Designing a minibinder for 2-amino-thiazoline-4-carboxylic acid hydrolase

The target was 2-amino-thiazoline-4-carboxylic acid hydrolase from Bacteroidota.

Target sequence: MKKETNTQKISHLKRREIQAPIVSAIINGFIKELGKERTLEILSKIIEKDAIDSGRLLADKFKGNSISELSKLIREVWCDEGAMIIDVLKETENEFHFNVTKCCYVEVYKKLNVSELGKCLSCDRDFSFNDGFNPEIKLERSQTIMEGADHCDFRYFKK

Starting binder sequence: QGRDGTREGKEKFIEMIIEYILRMGFGPFDDDQDGEEIIEIMEEMLEMFEEFMRRMRERRRDDD

The predicted pose of the binder on its target:
Amino acid sequence: MKKETNTQKISHLKRREIQAPIVSAIINGFIKELGKERTLEILSKIIEKDAIDSGRLLADKFKGNSISELSKLIREVWCDEGAMIIDVLKETENEFHFNVTKCCYVEVYKKLNVSELGKCLSCDRDFSFNDGFNPEIKLERSQTIMEGADHCDFRYFKK
Amino acid sequence: QGRDGTREGKEKFIEMIIEYILRMGFGPFDDDQDGEEIIEIMEEMLEMFEEFMRRMRERRRDDD
């Protein structure tokens, strides 16, 4: 058995599990100061900028910004440790369509009873992420598990 | 004439704090950071927020 002095890498899901309680508490505090509508507007603008920057950095990390690199990123980062289970419907050079049938990120925010914040902090980022990753890739998605649907319907198209 | 300056000033300050919090530890991009480092960052963010709220309460009292 290995002695416990090691630093352990953590998955994207575990990172969100650590972050969400504290970030949610802080945002709820700002809601008390400004009201919900205005706070979420401010948060959404900042999330948009952060998502674009992250898309750009991940395209650099994956050494490309094609549908192929995007599908690899989604499988290796977003689905890591089974955090999302996806059902792939189509995957070509120009299209990557899948349904998310289980999403553990949803459980993180539902346990905290802040699913609306979860949508803003997580689901809504996905559109702006593409603007940074590759602005020629468009995401269409009409429903999410966070909002109560039975699946998220991701449809990526390269212009 | 700047009647909305207090609310607008508060909103800009909160925007700066939210932006700082997101840059310090919350983002869409995973990295290989140590879980203990993330916890320390989150605790620092909570301390900063609690100090911000305390100062906001003091400002309201001073405006009485």
């Amino acid at each position: 058995m290995k002695k416990e002095t090691n630093t352990q890498k953590i998955s994207h899901l575990k990172r969100r599990e650590i972050q969400a309680p504290i970030v949610s508490a802080i945002i709820n505090g700002f809601i008390k100061e400004l009201g919900k509508e205005r706070t979420l507007e401010i948060l959404s603008k900042i999330i948009e900028k952060d998502a674009i920057d992250s898309g750009r950095l991940l395209a650099d990390k994956f050494k490309g910004n094609s549908i192929s690199e995007l599908s690899k990123l989604i499988r290796e980062v977003w689905c890591d440790e089974g955090a999302m289970i996806i059902d792939v419907l189509k995957e070509t050079e120009n299209e990557f369509h899948f349904n998310v049938t289980k999403c553990c990120y949803v459980e993180v925010y539902k346990k905290l009873n802040v699913s609306e914040l979860g949508k803003c902090l997580s689901c809504d980022r996905d559109f702006s992420f593409n603007d940074g990753f590759n602005p020629e890739i468009k995401l269409e998605r009409s429903q999410t598990i966070m909002e109560g649907a039975d699946h998220c319907d991701f449809r990526y198209f390269k212009k | 004439q700047g009647r909305d300056g207090t609310r607008e000033g508060k909103e800009k300050f909160i925007e700066m704090i939210i932006e700082y919090i997101l840059r310090m530890g919350f983002g869409p991009f995973d990295d290989d950071q140590d879980g203990e480092e993330i916890i320390e960052i989150m605790e620092e963010m909570l301390e900063m927020f609690e100090e911000f709220m305390r100062r906001m309460r003091e400002r309201r009292r001073d405006d009485d």

All structures and effects on binding were predicted by computer, and none was measured.

The first round made the change I21E, and the predicted effect was negative. A hydrophobic side chain in the binder's first helix became a charged one, but neither version could be placed reliably on the target, so contacts could not explain the difference.

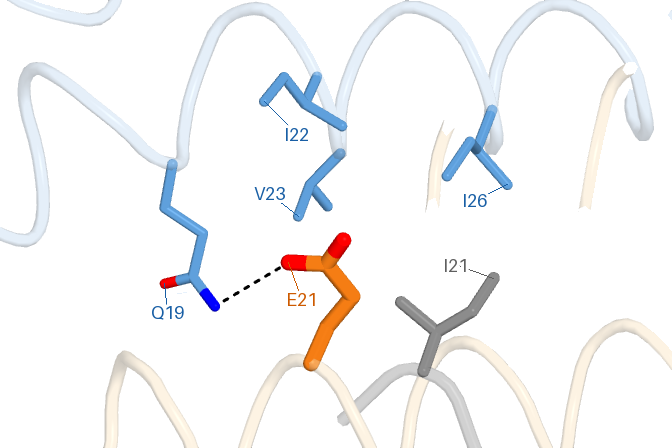
I21E near target Gln19, Ile22, Val23 and Ile26, with the old side chain gray, the new one orange and target residues blue. Throughout, dashed lines are the polar contacts of just the one model drawn; only those that persist from model to model count as bonds in the text.

In round two, I14M+I21V+F26S gave a far better predicted binder, which became the baseline. The binder now had a well-defined position. In its first helix, the flexible Met14 lay against target Phe30, Thr39, Ile42 and Leu43, and Val21 met target Val23. In the following loop, Ser26 hydrogen-bonded to target Arg16 and Gln19, as a phenylalanine side chain could not. Nonpolar and polar groups each appeared to have found suitable partners, though no single change could be credited.

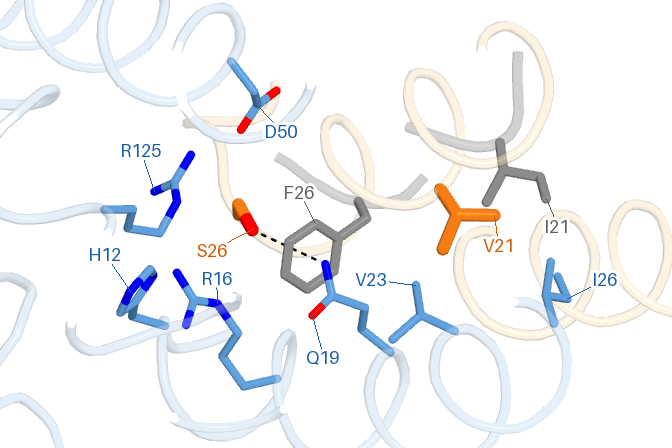
F26S and I21V near target Arg16, Gln19 and Val23, with the old binder laid onto the new pose.

Round three tried G25R+P28S+F49W, with a strongly negative predicted effect. In the baseline, the backbone of binder Gly25 bonded to target Arg16, loop residue Pro28 rested on target Leu57, and Phe49 in the second helix covered target Ile26, Gly29 and Phe30. The variant had no reliable placement. Crowding by the larger side chains or a looser loop might have been responsible.

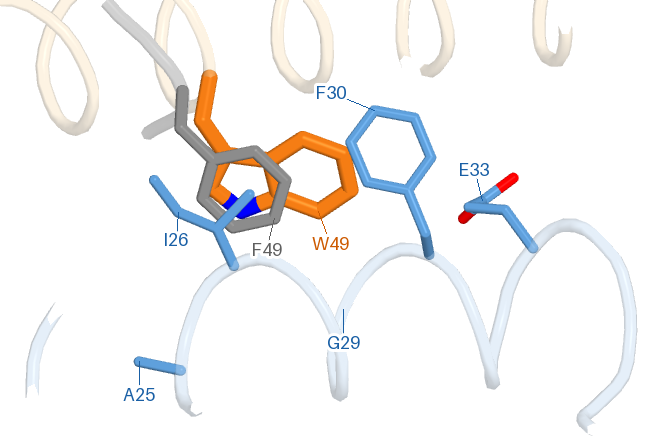
F49W beside target Ile26, Gly29 and Phe30.

E11Y+E36K+F52I made a poorer predicted binder in round four. Binder Tyr11 kept the glutamate's contacts with target Leu34 and Ile42, but could only lean against target Arg38, where there had been a salt bridge. Binder Ile52 lost the phenylalanine's contact with target Phe30, while position 36 had no lasting partner in either form. Either loss could have contributed.

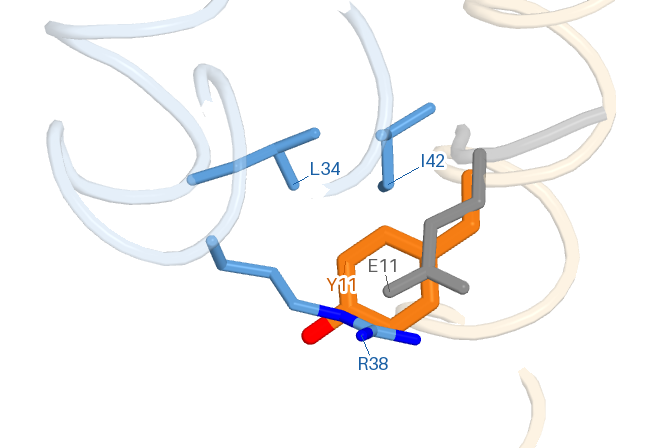
E11Y beside target Leu34, Arg38 and Ile42.

For K10Y+E11D+I18T, in round five, the predicted effect was negative. Binder Tyr10 replaced a salt bridge to target Glu33 with a hydrogen bond, while Asp11 preserved the bridge to target Arg38. Binder Ile18 had spanned target Ile26 and Ile46, but the smaller, more polar threonine reached only Ile46. Thinner coverage of this hydrophobic surface was one plausible cause.

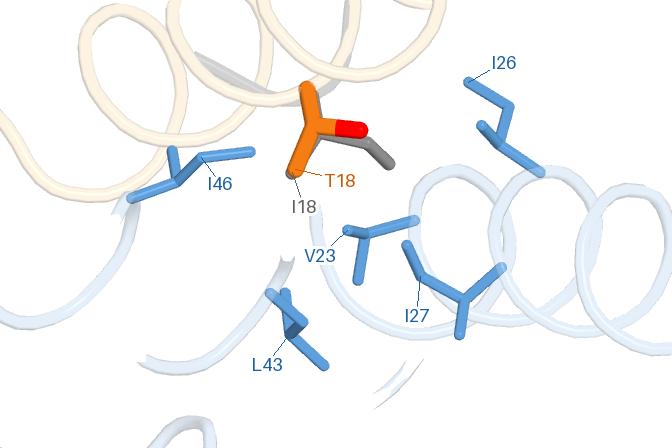
I18T among target Val23, Ile26, Ile27, Leu43 and Ile46.

Round six tested K10L alone, and predicted binding was about the same. Leucine gave up the salt bridge to target Glu33 but lay against target Phe30, Glu33 and Leu34, suggesting that added nonpolar contact offset the lost charge pair. The baseline kept Lys10.

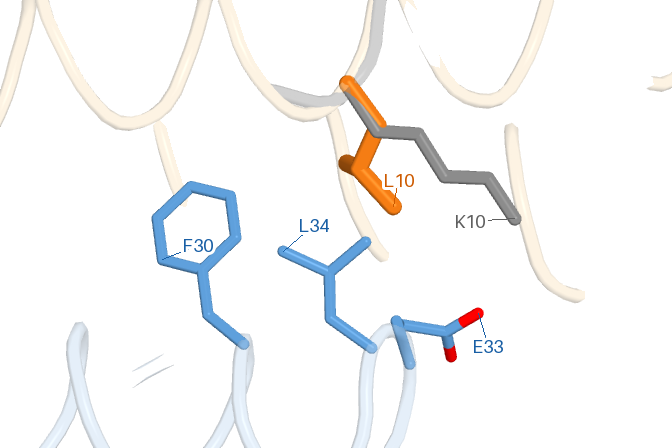
K10L beside target Phe30, Glu33 and Leu34.

The seventh round, E36L+F49L+M53Q, produced a far poorer predicted binder. Binder Leu49 still touched target Ile26 but no longer reached Gly29 or Phe30, and Gln53 lost the methionine's contact with target Glu33. Position 36 remained unengaged. In the first helix, binder Ile17 also parted from target Phe30. A broad aromatic ring may have suited the space over target Gly29, although position 49 was never changed alone.

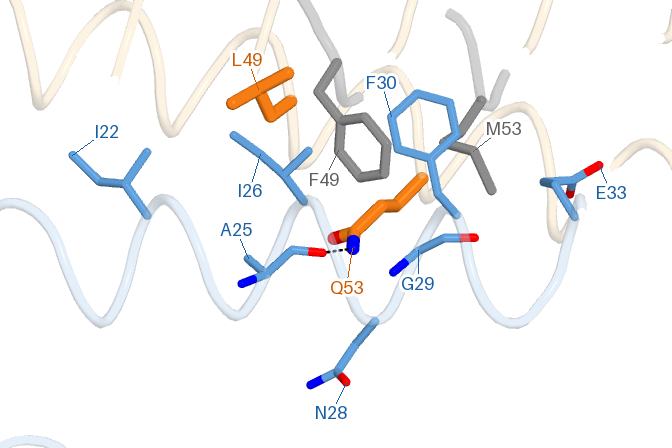
F49L and M53Q near target Ala25, Ile26, Gly29, Phe30 and Glu33.

G35E, in round eight, had a positive predicted effect and joined the baseline. Glycine at this position in the binder's second helix had only grazed target Ile10 and Ile18. Glutamate laid its methylene groups against both and formed a salt bridge with target Lys14, a combination that probably explained the gain. The binder's loop also engaged further: Gly27 hydrogen-bonded to target Gln8, and Asp31 bonded to target Thr7 and paired with target Lys61.

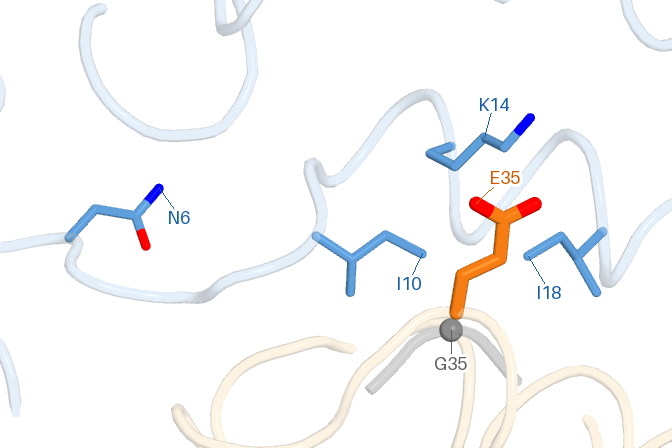
G35E beside target Ile10, Lys14 and Ile18.

Round nine introduced E51P, and the predicted effect was strongly negative. Neither residue made sustained contact with the target, so direct contacts offered no explanation. The position lay within the binder's second helix, however, and proline lacks the amide hydrogen needed for helical bonding. It probably disturbed the helix that presented Phe49.

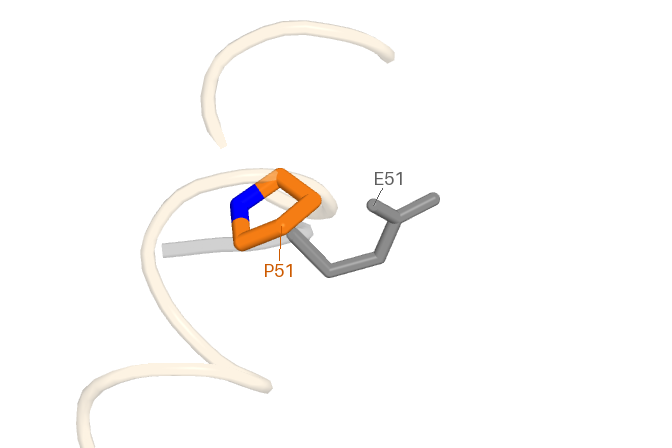
E51P, with no target residue close enough to be drawn.

With I18W+F52R+M56F, round ten yielded a much poorer predicted binder. Binder Trp18 reached target Val23, Ile27 and Leu43 and kept Ile46, but lost Ile26. Its neighbors Ile17 and Val21 lost target Ile26 and Val23, respectively, as though the large ring had wedged them away. Binder positions 52 and 56 also gave up faint contacts, so the blame could not be assigned to tryptophan alone.

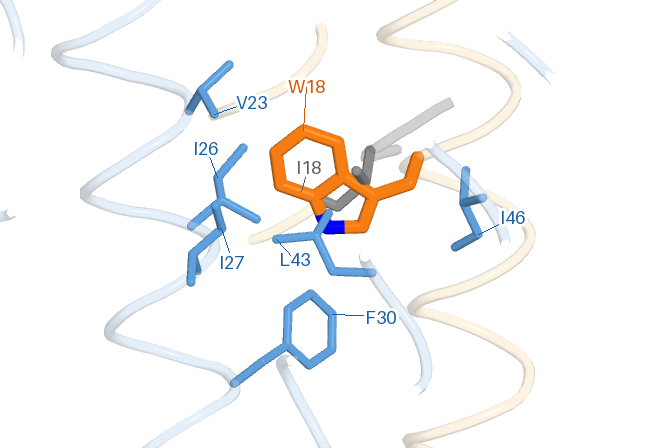
I18W among target Val23, Ile26, Ile27, Leu43 and Ile46.

The predicted effect of K10R+I17T+I39L in round eleven was strongly negative. Binder Arg10 kept the salt bridge to target Glu33 but lost target Leu34. Binder Thr17 still met target Ile26 and Phe30, and Leu39 still met target Ile18, while the loop lost contacts with target Leu57 and Leu58. Placing threonine's hydroxyl against nonpolar residues may have been costly, but the local contacts hardly explained so large a decline.

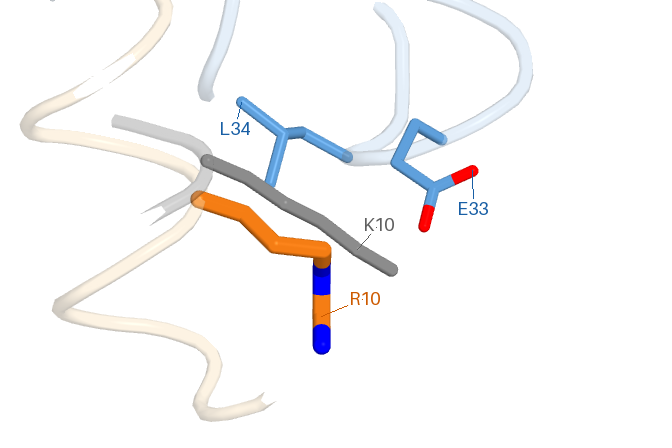
K10R beside target Glu33 and Leu34.

Round twelve combined R23K+G27S+D34N+M42Y and gave a far poorer predicted binder. Binder Met42 had touched target Ile22, and tyrosine added target Ile18 and Gln19. Meanwhile, the backbone bond from binder position 27 moved from target Gln8 to Arg15, binder Met24 lost its own bond to Arg15, and Pro28 left target Leu58. Positions 23 and 34 stayed marginal. A rearranged loop or excess bulk at position 42 could have outweighed the added contact.

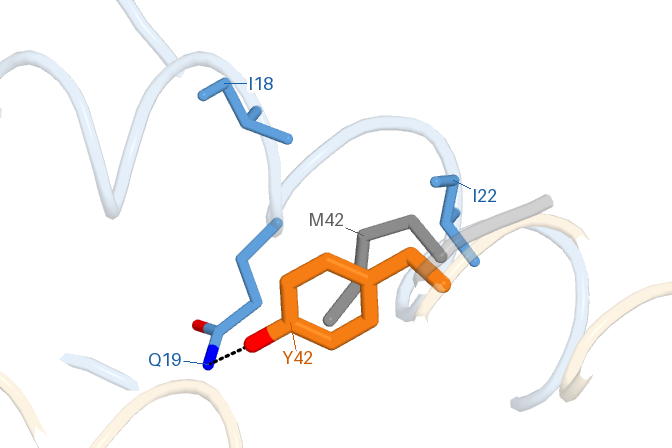
M42Y beside target Ile18, Gln19 and Ile22.

K10I+M14Q+Q33L was roughly neutral for predicted binding in round thirteen and was not retained. Binder Ile10 traded the salt bridge for packing, much as leucine had. Binder Gln14 lost target Leu43 but kept Phe30, Thr39 and Ile42 and bonded to the Thr39 backbone, which perhaps compensated for its polarity. In the loop, Leu33 could not keep the glutamine's hydrogen bond to target Arg15.

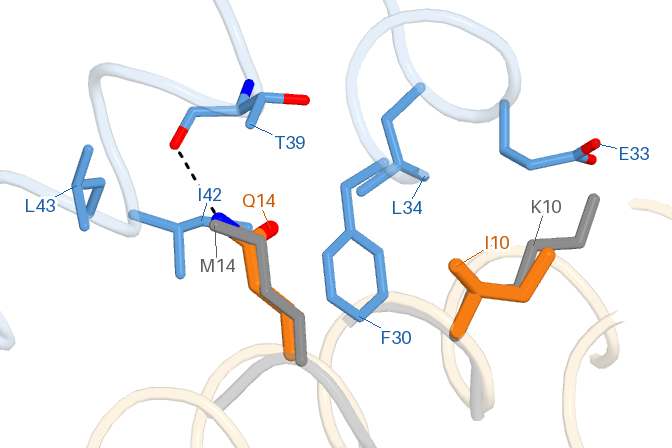
M14Q and K10I near target Phe30, Glu33, Leu34, Thr39 and Ile42.

In round fourteen, V21Y+P28L+D32S+D34G had a negative predicted effect. Binder Tyr21 kept target Val23 and added a hydrogen bond to target Gln19, but nearby binder Ile18 lost target Ile26, possibly through crowding. Binder position 28 shifted from target Leu58 to Leu57, and positions 32 and 34 still only brushed the target. Removing a proline and adding a glycine may also have loosened the loop.

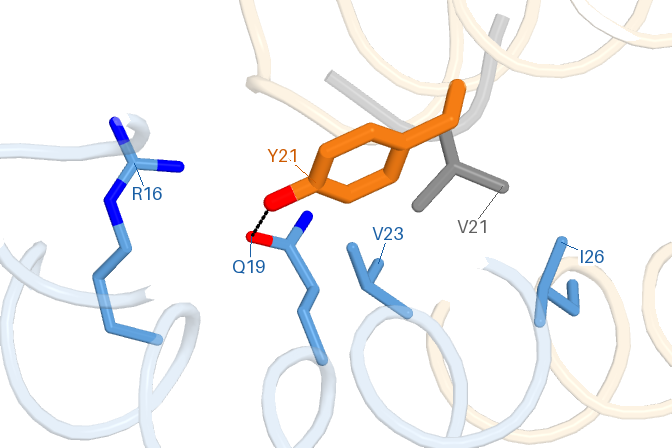
V21Y near target Arg16, Gln19, Val23 and Ile26.

G25S left predicted binding essentially unchanged in round fifteen, and the baseline kept glycine. At the end of the binder's first helix, serine turned glancing contacts into hydrogen bonds with target Arg15 and Gln19. However, binder Met24, Gly27 and Asp31 lost their bonds to target Arg15, Gln8 and Thr7, respectively, so gains and losses seemed to cancel.

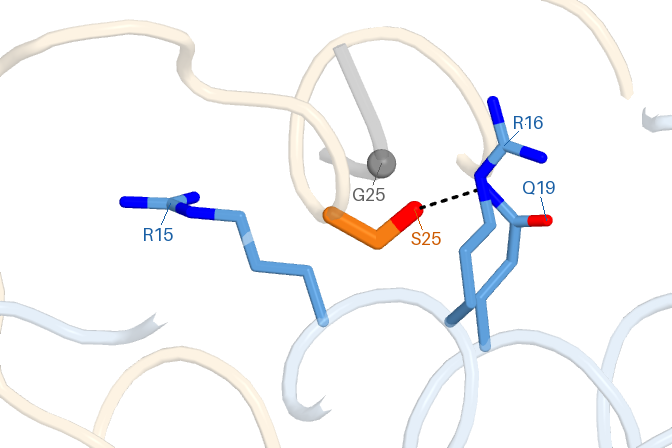
G25S beside target Arg15, Arg16 and Gln19.

Round sixteen, E15V+E19R+D31P+M42L, gave a better predicted binder and a new baseline. Binder Val15 offered target Ile46 a nonpolar partner in place of glutamate, and Arg19 settled against the same residue, which Glu19 had only skimmed. Binder Leu42 reached target Ile18, Gln19 and Ile22, as tyrosine had, but with less bulk. Binder Pro31 gave up the links to target Thr7 and Lys61 yet kept the backbone bond to target Lys9, perhaps stiffening the loop in a useful shape. Binder Ser26 also gained a bond to target Arg125. The separate contributions remained unresolved.

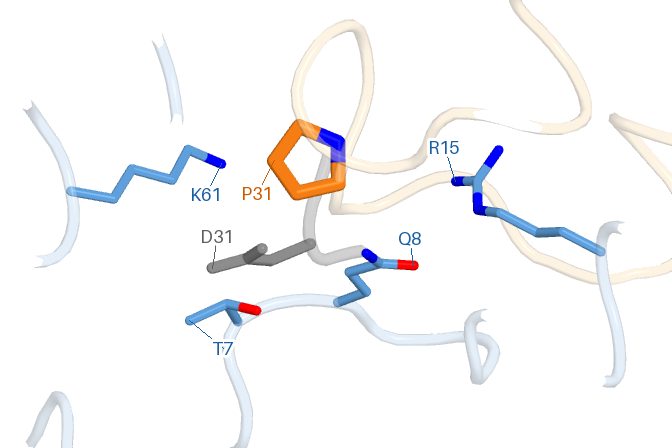
D31P near target Thr7, Gln8, Arg15 and Lys61.

Round seventeen applied K10L to this baseline, and the predicted effect was negative. As in round six, leucine exchanged the salt bridge to target Glu33 for packing that included Phe30. This time, distant binder Phe29 also lost target Asp50, Asp53 and Ser54, which suggested a shift in how the binder sat. The cost of the same local trade apparently depended on the rest of the sequence.

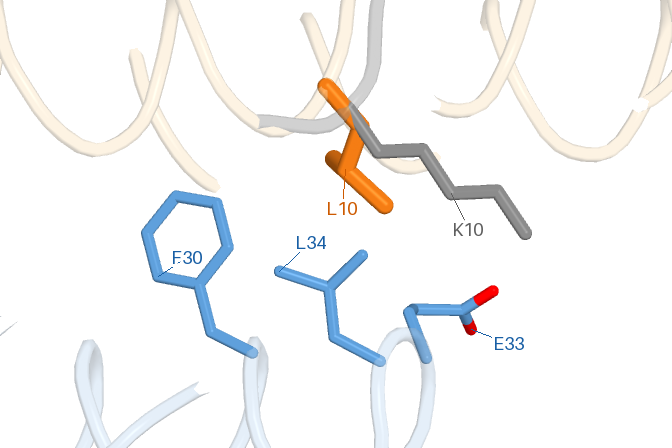
K10L beside target Phe30, Glu33 and Leu34.

The best design was therefore that of round sixteen, carrying I14M+E15V+E19R+I21V+F26S+D31P+G35E+M42L. It was a far better predicted binder than the start, with a confidently modelled interface.

Final binder sequence: QGRDGTREGKEKFMVMIIRYVLRMGSGPFDPDQDEEEIIEILEEMLEMFEEFMRRMRERRRDDD

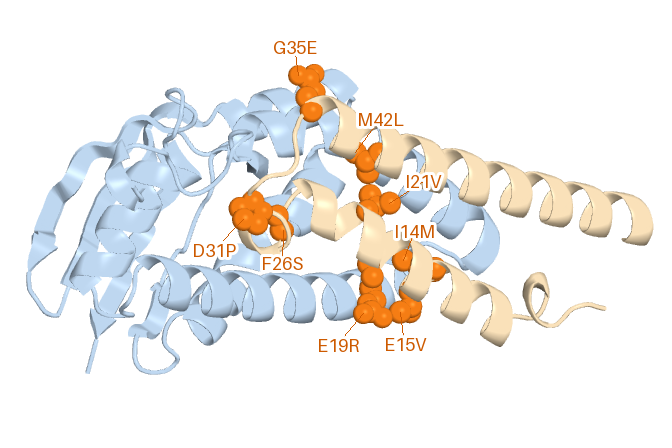
The whole final complex, with the target pale blue, the binder pale orange and side chains that differ from the start as orange spheres.

Overall, the predictions favored a binder that covered the target's hydrophobic helical surface, around Val23, Ile26, Phe30, Ile42 and Ile46, with moderately sized nonpolar side chains at binder positions 14, 15, 17, 18 and 21 and phenylalanine at 49. Glutamine was tolerated at 14 in one combination. Binder Leu42 extended the coverage to target Ile18 and Ile22. Around this core, the favored design matched charges, with binder Lys10, Glu11 and Glu35 facing target Glu33, Arg38 and Lys14; single changes supported Glu35 and, in the final background, Lys10. Its loop offered a small hydrogen-bonding residue at 26, prolines at 28 and 31, and backbone bonds to target Lys9 and Arg15.

The predictions disfavored proline within the second helix, even away from the interface. On the less certain evidence of combined changes, they also disfavored large aromatics at binder positions 18, 21 and 42, threonine at 17 or 18, and replacement of Phe49. Extra contacts at one position often brought no predicted benefit when established ones were lost elsewhere.